The binder, an antibody Fv, covers a helical surface of 50S ribosomal protein L29 from the Microgenomates group, where lysines and arginines lie beside hydrophobic side chains. All structures and binding effects here are model predictions, not experimental findings.

Target: MATSKTKSNTSANITELNKELTKINQELQATRLDIKAGVQSNTNAHKPLKRKKAQLIYQIHQLTKQTKK

Starting design: VH: QVQLVQSGAEVKKPGASVKVSCKASGYTFTDDFMHWVRQAPGQGLEWMGTIWPLLGLTNYAQKFQGRVSMTRDTSTSTVYMELSSLRYEDTAVYYCARQELSDYLSSSGRPRYGEMYWGQGTLVTVSS VL: QSVLTQPASVSGSPGQSITISCTGTSSNIGDGESVSWYQQHPGKAPKLMIYEDSNRASGVSSRFSGSKSGNTASLTISGLQAEDEADYYCFSHELFDDAVFGGGTKLTVL

Folding the sequences together gives this model.
């Protein structure tokens, strides 16, 4: 398997994870506003999003370290 | 050795904007997070927001949403914080603070943090 | 406008131990967020003392220790010394998310 294909896949993965991170961050922000306004009755609705956001950030961080090796 | 060197003191009038810079060295600029924290005279520390230089992504404290903009220049390893529509109560020392991320996850699978390193602070005075 | 509650002041005599509390909510400290502690002397930038609830920062005396239980984090300073007289802040955050400082505690060494 070619080195350039592996590096290209890593960059595409970071780009896709960044898109997902942006979407989750927007959803988290909207969910927190809904909780504050009383529209969302589950006051813990934001916690799964918060954890998914943290996981995405960790994944991007790890991929970045791989490309620097 | 990690260094965060901030721009010099500023005096601004109400309604103006200020842009504080924070130049980083001694680590890989894009790996870690940068917080901005301010402290008004005689008051406590107040978190303003965080930027991730790798992606240019920002997360602002609700209090400052709409008035704060955090940016970075990866070619100079510098982050910027711009605060607009200045008021007298914005008089404060503004700090950048690098948040290190650990390579380890917690037992619950959450990312863990390393140490935090602070810039020297930038006094912004808002007076007429 | 802090959501983390610290006592406004604490005091102790040289050689004694003191503990500074930091109480948050089930959405921050009680949700397992990382807690760090900062010492600040007048006119100086904050100095990291404890991170990730209980880890001492590089160069920090073993007299400083941190713990967390439920919604409350604690900083304990044993063998109190004059130079420990400072303001102390707790900080709660999750990776790239909203964060909050405590209101600060002024430690006086009598």
């Amino acid at each position: 398997m070619a080195t350039s294909k592996t590096k290209s896949n890593t960059s595409a993965n970071i780009t896709e994870l960044n898109k997902e991170l942006t979407k989750i961050n927007q959803e988290l922000q909207a969910t927190r506003l809904d909780i504050k306004a009383g529209v969302q009755s589950n006051t813990n609705a934001h916690k799964p999003l918060k954890r998914k956001k943290a996981q995405l950030i960790y994944q991007i961080h790890q991929l970045t370290k791989q490309t620097k090796k | 050795q990690v260094q965060l060197v901030q721009s010099g003191a500023e005096v601004k009038k109400p309604g103006a904007s200020v842009k504080v810079s924070c130049k980083a060295s001694g680590y890989t600029f894009t790996d870690d997070f940068m917080h901005w924290v301010r402290q008004a005279p005689g008051q406590g520390l107040e978190w303003m927001g965080t930027i991730w230089p790798l992606l240019g992504l920002t997360n602002y404290a609700q209090k400052f949403q709409g008035r704060v903009s955090m940016t970075r220049d990866t070619s100079t390893s510098t982050v910027y914080m711009e605060l607009s529509s200045l008021r007298y109560e914005d008089t404060a020392v503004y700090y950048c603070a690098r948040q290190e991320l650990s390579d380890y996850l917690s037992s619950s699978g959450r990312p863990r943090y390393g140490e935090m390193y602070w810039g020297q602070g930038t006094l912004v005075t808002v007076s007429s | 406008q802090s959501v983390l509650t610290q006592p406004a002041s604490v005091s102790g005599s040289p050689g004694q131990s003191i503990t500074i509390s930091c109480t948050g909510t089930s959405s921050n400290i009680g949700d397992g967020e990382s807690v760090s502690w900062y010492q600040q002397h007048p006119g100086k930038a904050p100095k990291l003392m404890i991170y990730e609830d209980s880890n001492r920062a590089s160069g920090v005396s073993s007299r400083f220790s941190g713990s967390k239980s439920g919604n409350t984090a604690s900083l304990t300073i044993s063998g109190l010394q004059a130079e420990d007289e400072a303001d102390y802040y707790c900080f709660s955050h999750e990776l790239f998310d909203d964060a909050v400082f405590g209101g600060g505690t002024k430690l006086t060494v009598l």

Numbering runs sequentially along each chain. Binder residues are marked VH or VL; unmarked residues are the target's. The baseline is the best design so far.

## Candidate 1

Q: VL L95 packs against I57, and VL D97 forms salt bridges with R32 and K53. Is VL L95->R + VL D97->V predicted to be beneficial, detrimental or neutral?

A: Detrimental, with no reliable placement on the target. Adding positive charge while removing an acid probably suits this basic patch poorly.

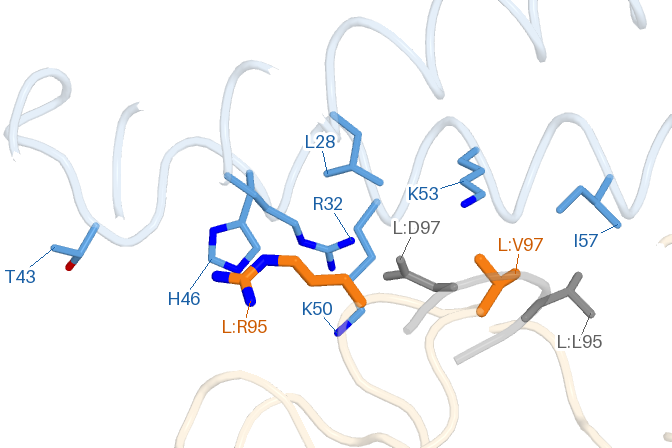
VL L95->R + VL D97->V near R32, K53 and I57, overlaid on the earlier pose, with old side chains gray, new ones orange and target residues blue. These views use one predicted model apiece and draw its polar contacts as dashes; the text goes by what most predictions agree on, which may be fewer bonds.

## Candidate 2

Q: VL D97 also rests against K50. Is predicted binding gained or reduced with VL D97->S alone?

A: Reduced, and the pose is uncertain. Serine is polar but cannot form salt bridges, suggesting that the charge matters.

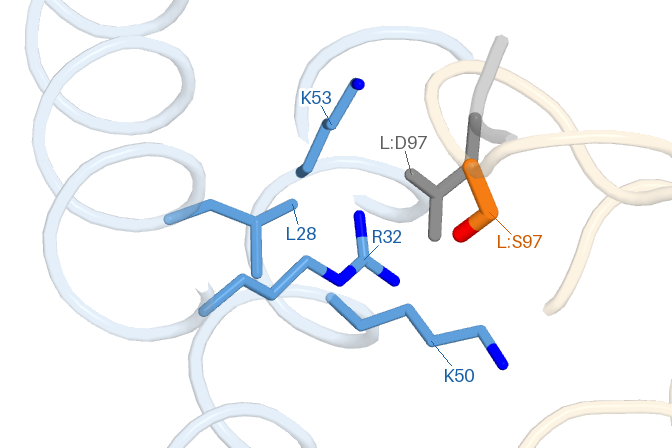
VL D97->S near R32, K50 and K53, overlaid on the earlier pose.

## Candidate 3

Q: VH L101 touches H61, and VH D103 pairs with K65. Would dropping VH L101->D + VH D103->F mean missing a better binder?

A: No, predicted binding declines, with no dependable pose. Lost packing, the lost salt bridge or both could be responsible.

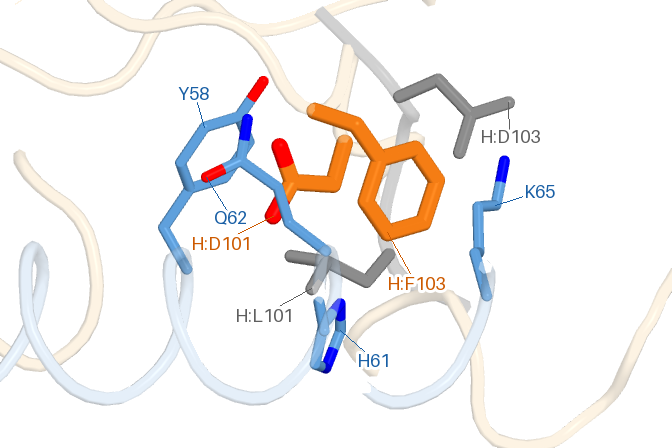
VH L101->D + VH D103->F near H61 and K65.

## Candidate 4

Q: How would VH L101->F alone, replacing the leucine against H61, change modelled engagement?

A: It weakens engagement and leaves the placement unresolved. Both residues are hydrophobic, so the rigid ring may simply fit less well.

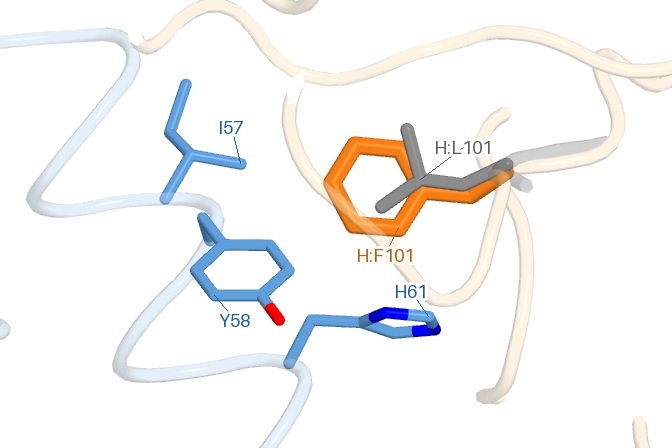
VH L101->F near I57, Y58 and H61.

## Candidate 5

Q: VL F96 lies against K53 and I57, beside the salt-bridging VL D97. Does VL F96->S + VL D97->Y reduce predicted affinity?

A: Yes, and no clear pose emerges. The pair gives up both a packing ring and an acid, and either loss could matter.

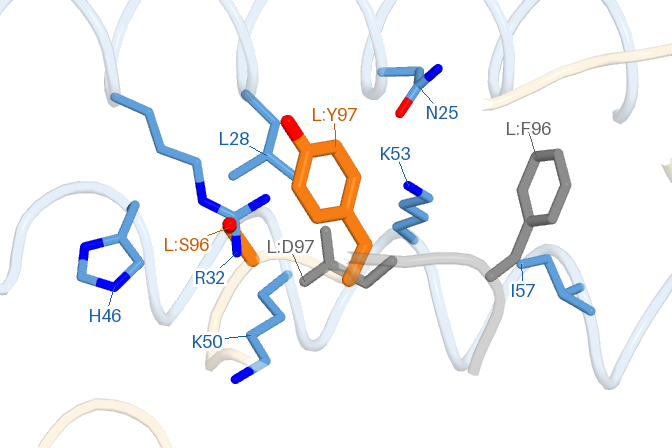
VL F96->S + VL D97->Y near R32, K53 and I57, overlaid on the earlier pose.

## Candidate 6

Q: VH R110 sits near the similarly charged R51. Would VH R110->V be expected to raise or lower binding?

A: Neither; it stays about the same. Valine packs against R51 and VH S108 hydrogen-bonds to it, but VL backbone bonds to K47 and K50 disappear. These may offset each other, and the baseline stays.

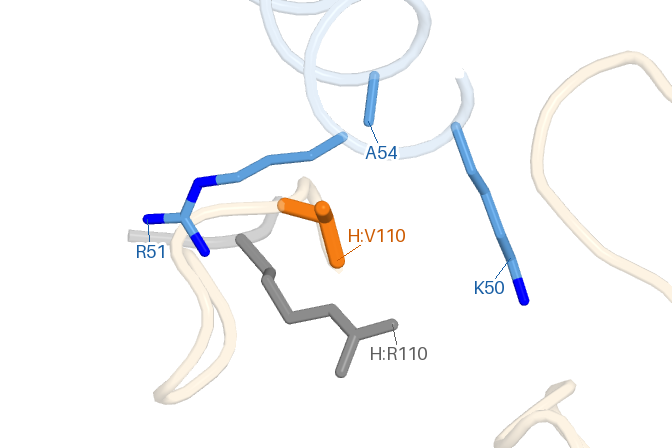
VH R110->V near K50, R51 and A54.

## Candidate 7

Q: VH L57 contacts L21, while VL D97 pairs with R32 and K53. Which predicted label fits VH L57->R + VL D97->Q: beneficial, detrimental or neutral?

A: Detrimental, without a trustworthy pose. Glutamine lacks the acid's charge, and arginine may be a poor neighbor for L21.

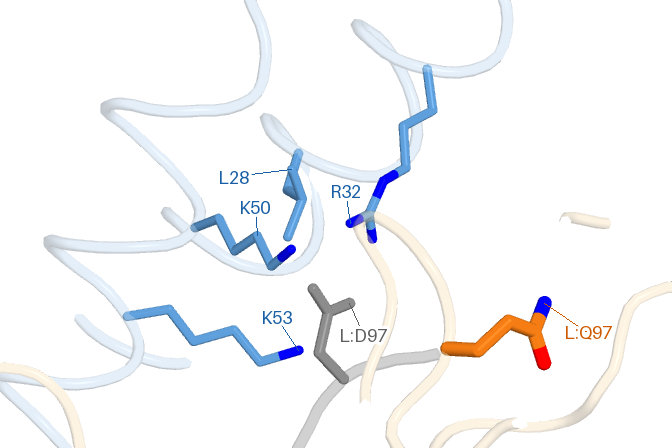
VL D97->Q near R32, K50 and K53, overlaid on the earlier pose.

## Candidate 8

Q: VH F33 packs against I57. Is predicted binding gained or reduced with VH F33->Q?

A: Reduced, and the arrangement becomes uncertain. A polar amide probably covers isoleucine less well than an aromatic ring.

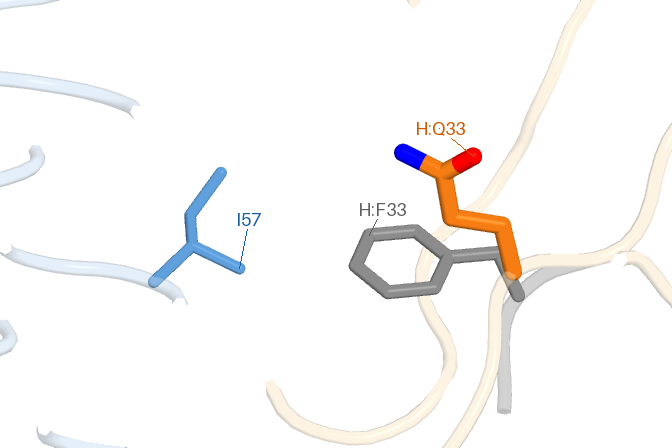
VH F33->Q beside I57.

## Candidate 9

Q: VL G32 has no steady target contact, whereas VL D97 makes salt bridges. Would skipping VL G32->D + VL D97->S forfeit a better binder?

A: No, predicted binding falls and the pose is unclear. The new aspartate does not rescue the serine substitution, suggesting that an acid's location matters.

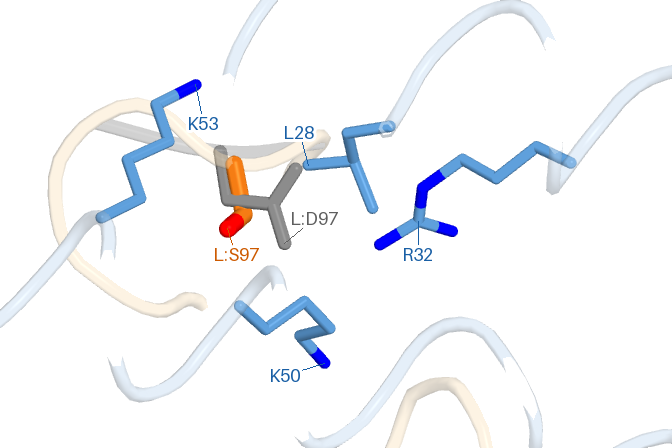
VL D97->S near R32, K50 and K53.

## Candidate 10

Q: VH L105 touches Y58, and VL E33 pairs with K50. How would VH L105->V + VL E33->S change predicted engagement?

A: It weakens engagement, leaving no settled placement. Valine may fall short of Y58, and serine gives up the salt bridge.

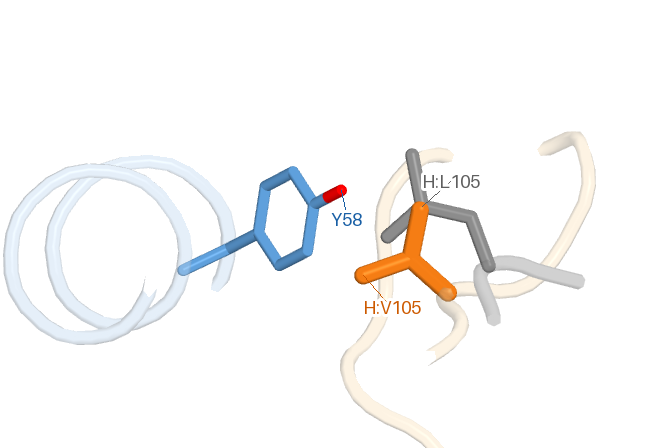
VH L105->V beside Y58.

## Candidate 11

Q: VH L55 rests on N18, and VH T58 has no steady contact. Does VH L55->G + VH T58->I reduce predicted affinity?

A: Yes, and the model cannot place it reliably. Glycine removes the packing side chain and may loosen the loop, though isoleucine could contribute too.

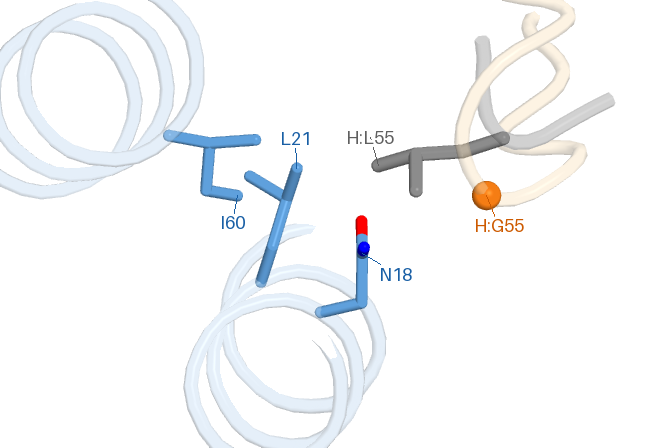
VH L55->G near N18, L21 and I60.

## Candidate 12

Q: VH T58 makes no lasting contact, and VL D98 only grazes R32. Should VH T58->G + VL D98->N raise or lower predicted binding?

A: Lower it, with the pose in doubt. Such sparse contacts do not explain the result.

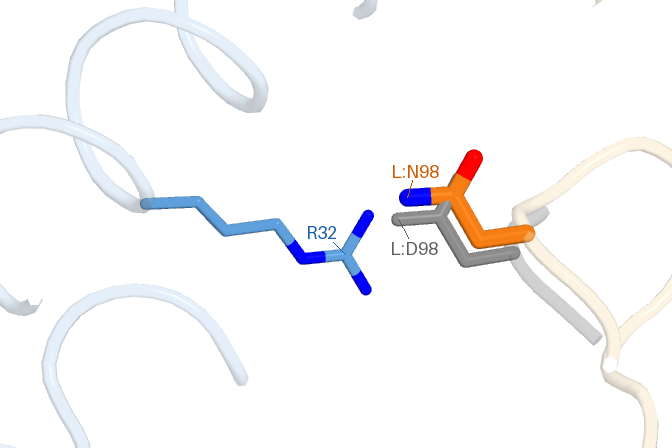
VL D98->N beside R32.

## Candidate 13

Q: VH D31 forms a salt bridge with K68 and a backbone hydrogen bond with H61. Is VH D31->K predicted to be beneficial, detrimental or neutral?

A: Beneficial, and it becomes the baseline. Lysine gives up both bonds and packs against H61, while VH S102 and VH D103 gain backbone-mediated hydrogen bonds with Y58 and Q62. Some VL contacts fade, so a shift in how the binder sits may explain the gain.

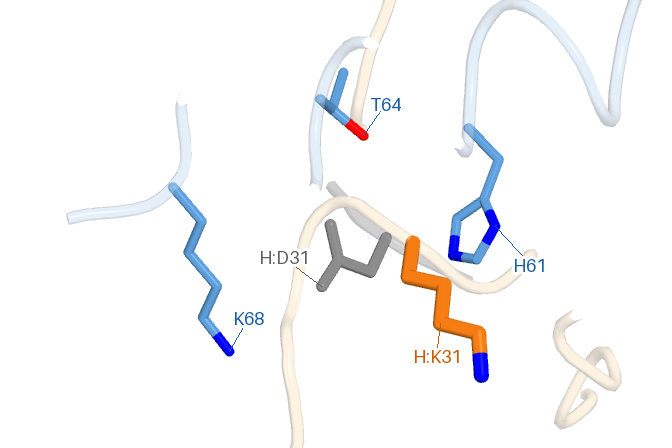
VH D31->K near H61, T64 and K68.

## Candidate 14

Q: VH G109 just brushes R51 and A54. Is predicted binding gained or reduced with VH G109->V?

A: Greatly reduced. Valine packs against R51, but VH L101 and VH S102 lose contact with Y58, and VH L105 with Q55. The loop may need glycine's flexibility.

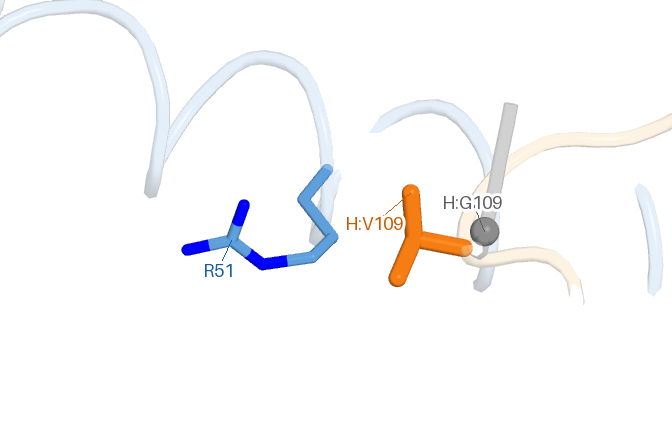
VH G109->V beside R51.

## Candidate 15

Q: VH L55 touches N18, while VL D31 now pairs with R32 and K50 and hydrogen-bonds to H46. Would discarding VH L55->Y + VL D31->M mean missing a better binder?

A: No, predicted binding drops sharply, and no credible pose remains. Methionine cannot keep the salt bridges, and tyrosine may crowd its site.

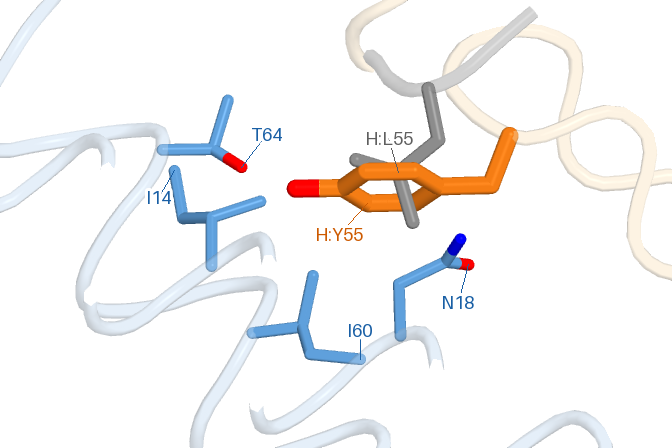
VH L55->Y near I14, N18 and I60.

## Candidate 16

Q: VH L55 contacts N18, and VH P111 contacts A54. How would VH L55->V + VH P111->L change modelled engagement?

A: It strengthens engagement, and both substitutions join the baseline. Valine keeps N18, and leucine touches I57 as well as A54. VH W52 gains L21 and VH N59 hydrogen-bonds to N25, although some Y58 contacts go. Broader hydrophobic packing may help, but neither substitution is tested alone.

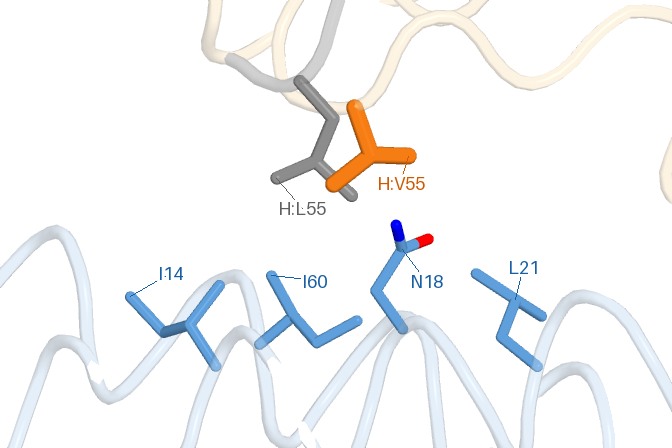
VH L55->V near N18, L21 and I60.

## Candidate 17

Q: VH L57 packs against L21 and N25, and VH L111 against A54 and I57. Does VH L57->V + VH L111->R reduce predicted affinity?

A: Yes, severely, with no convincing placement. Valine shortens one contact residue, while arginine plausibly brings unwelcome charge to a hydrophobic spot.

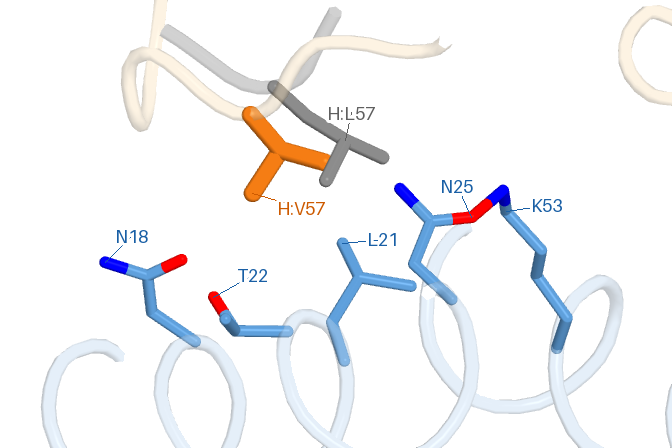
VH L57->V near L21 and N25.

## Candidate 18

Q: VH L54 touches I60 and T64, while VL L95 now contacts K50, K53 and A54. Would VH L54->F + VL L95->V be expected to raise or lower binding?

A: Raise it, and both are kept. Phenylalanine extends the packing to I14, while valine preserves leucine's contacts. VH T58 and VH D103 gain hydrogen bonds with N25 and H61. The ring's reach may help, though the two effects cannot be separated.

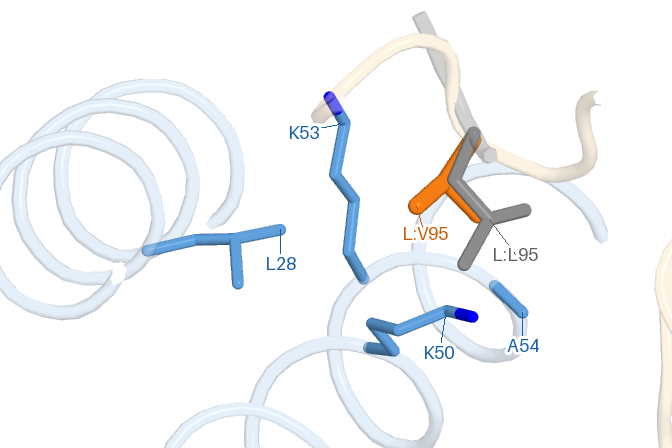
VL L95->V near K50, K53 and A54.

## The final design

Candidate 18 is the best overall, carrying VH D31->K + VH L54->F + VH L55->V + VH P111->L + VL L95->V. It is predicted to bind far better than the starting design, with a confidently modelled interface.

Final design: VH: QVQLVQSGAEVKKPGASVKVSCKASGYTFTKDFMHWVRQAPGQGLEWMGTIWPFVGLTNYAQKFQGRVSMTRDTSTSTVYMELSSLRYEDTAVYYCARQELSDYLSSSGRLRYGEMYWGQGTLVTVSS VL: QSVLTQPASVSGSPGQSITISCTGTSSNIGDGESVSWYQQHPGKAPKLMIYEDSNRASGVSSRFSGSKSGNTASLTISGLQAEDEADYYCFSHEVFDDAVFGGGTKLTVL

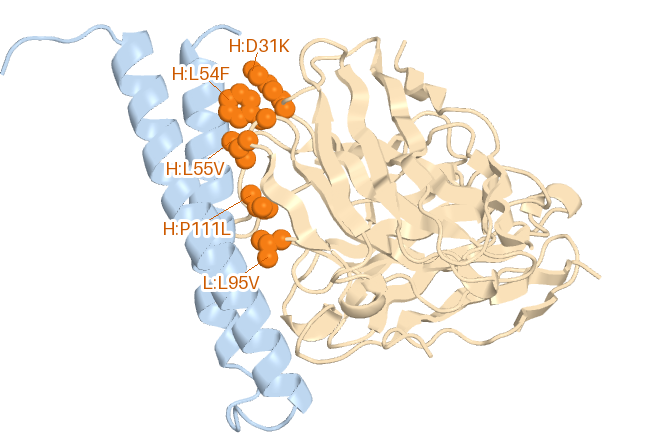
The final complex, with the target pale blue, the binder pale orange and side chains that differ from the start as orange spheres.

## What this target wants

The predictions favor hydrophobic cover over I14, L21, A54, I57 and I60, supplied by aromatics at VH 33, 52 and 54 and leucines at VH 57 and 111. Leucines at VH 101 and 105 cover H61 and Y58, and valines suffice at VH 55 and VL 95.

They also favor acids facing the basic residues: VL D31, VL E33, VL E94, VL D97 and VL D98 around R32, K47, K50 and R51, and VH D103 at K65. The evidence is clearest for VL D97, the only one of these replaced alone. Charge matching has limits, since lysine outperforms aspartate at VH 31 and removing VH R110 changes little.

The predictions argue against neutralizing VL D97, or placing glutamine at VH 33, phenylalanine at VH 101 or valine at VH 109. Arginine at hydrophobic contact positions also looks unfavorable, though it appears only in paired substitutions.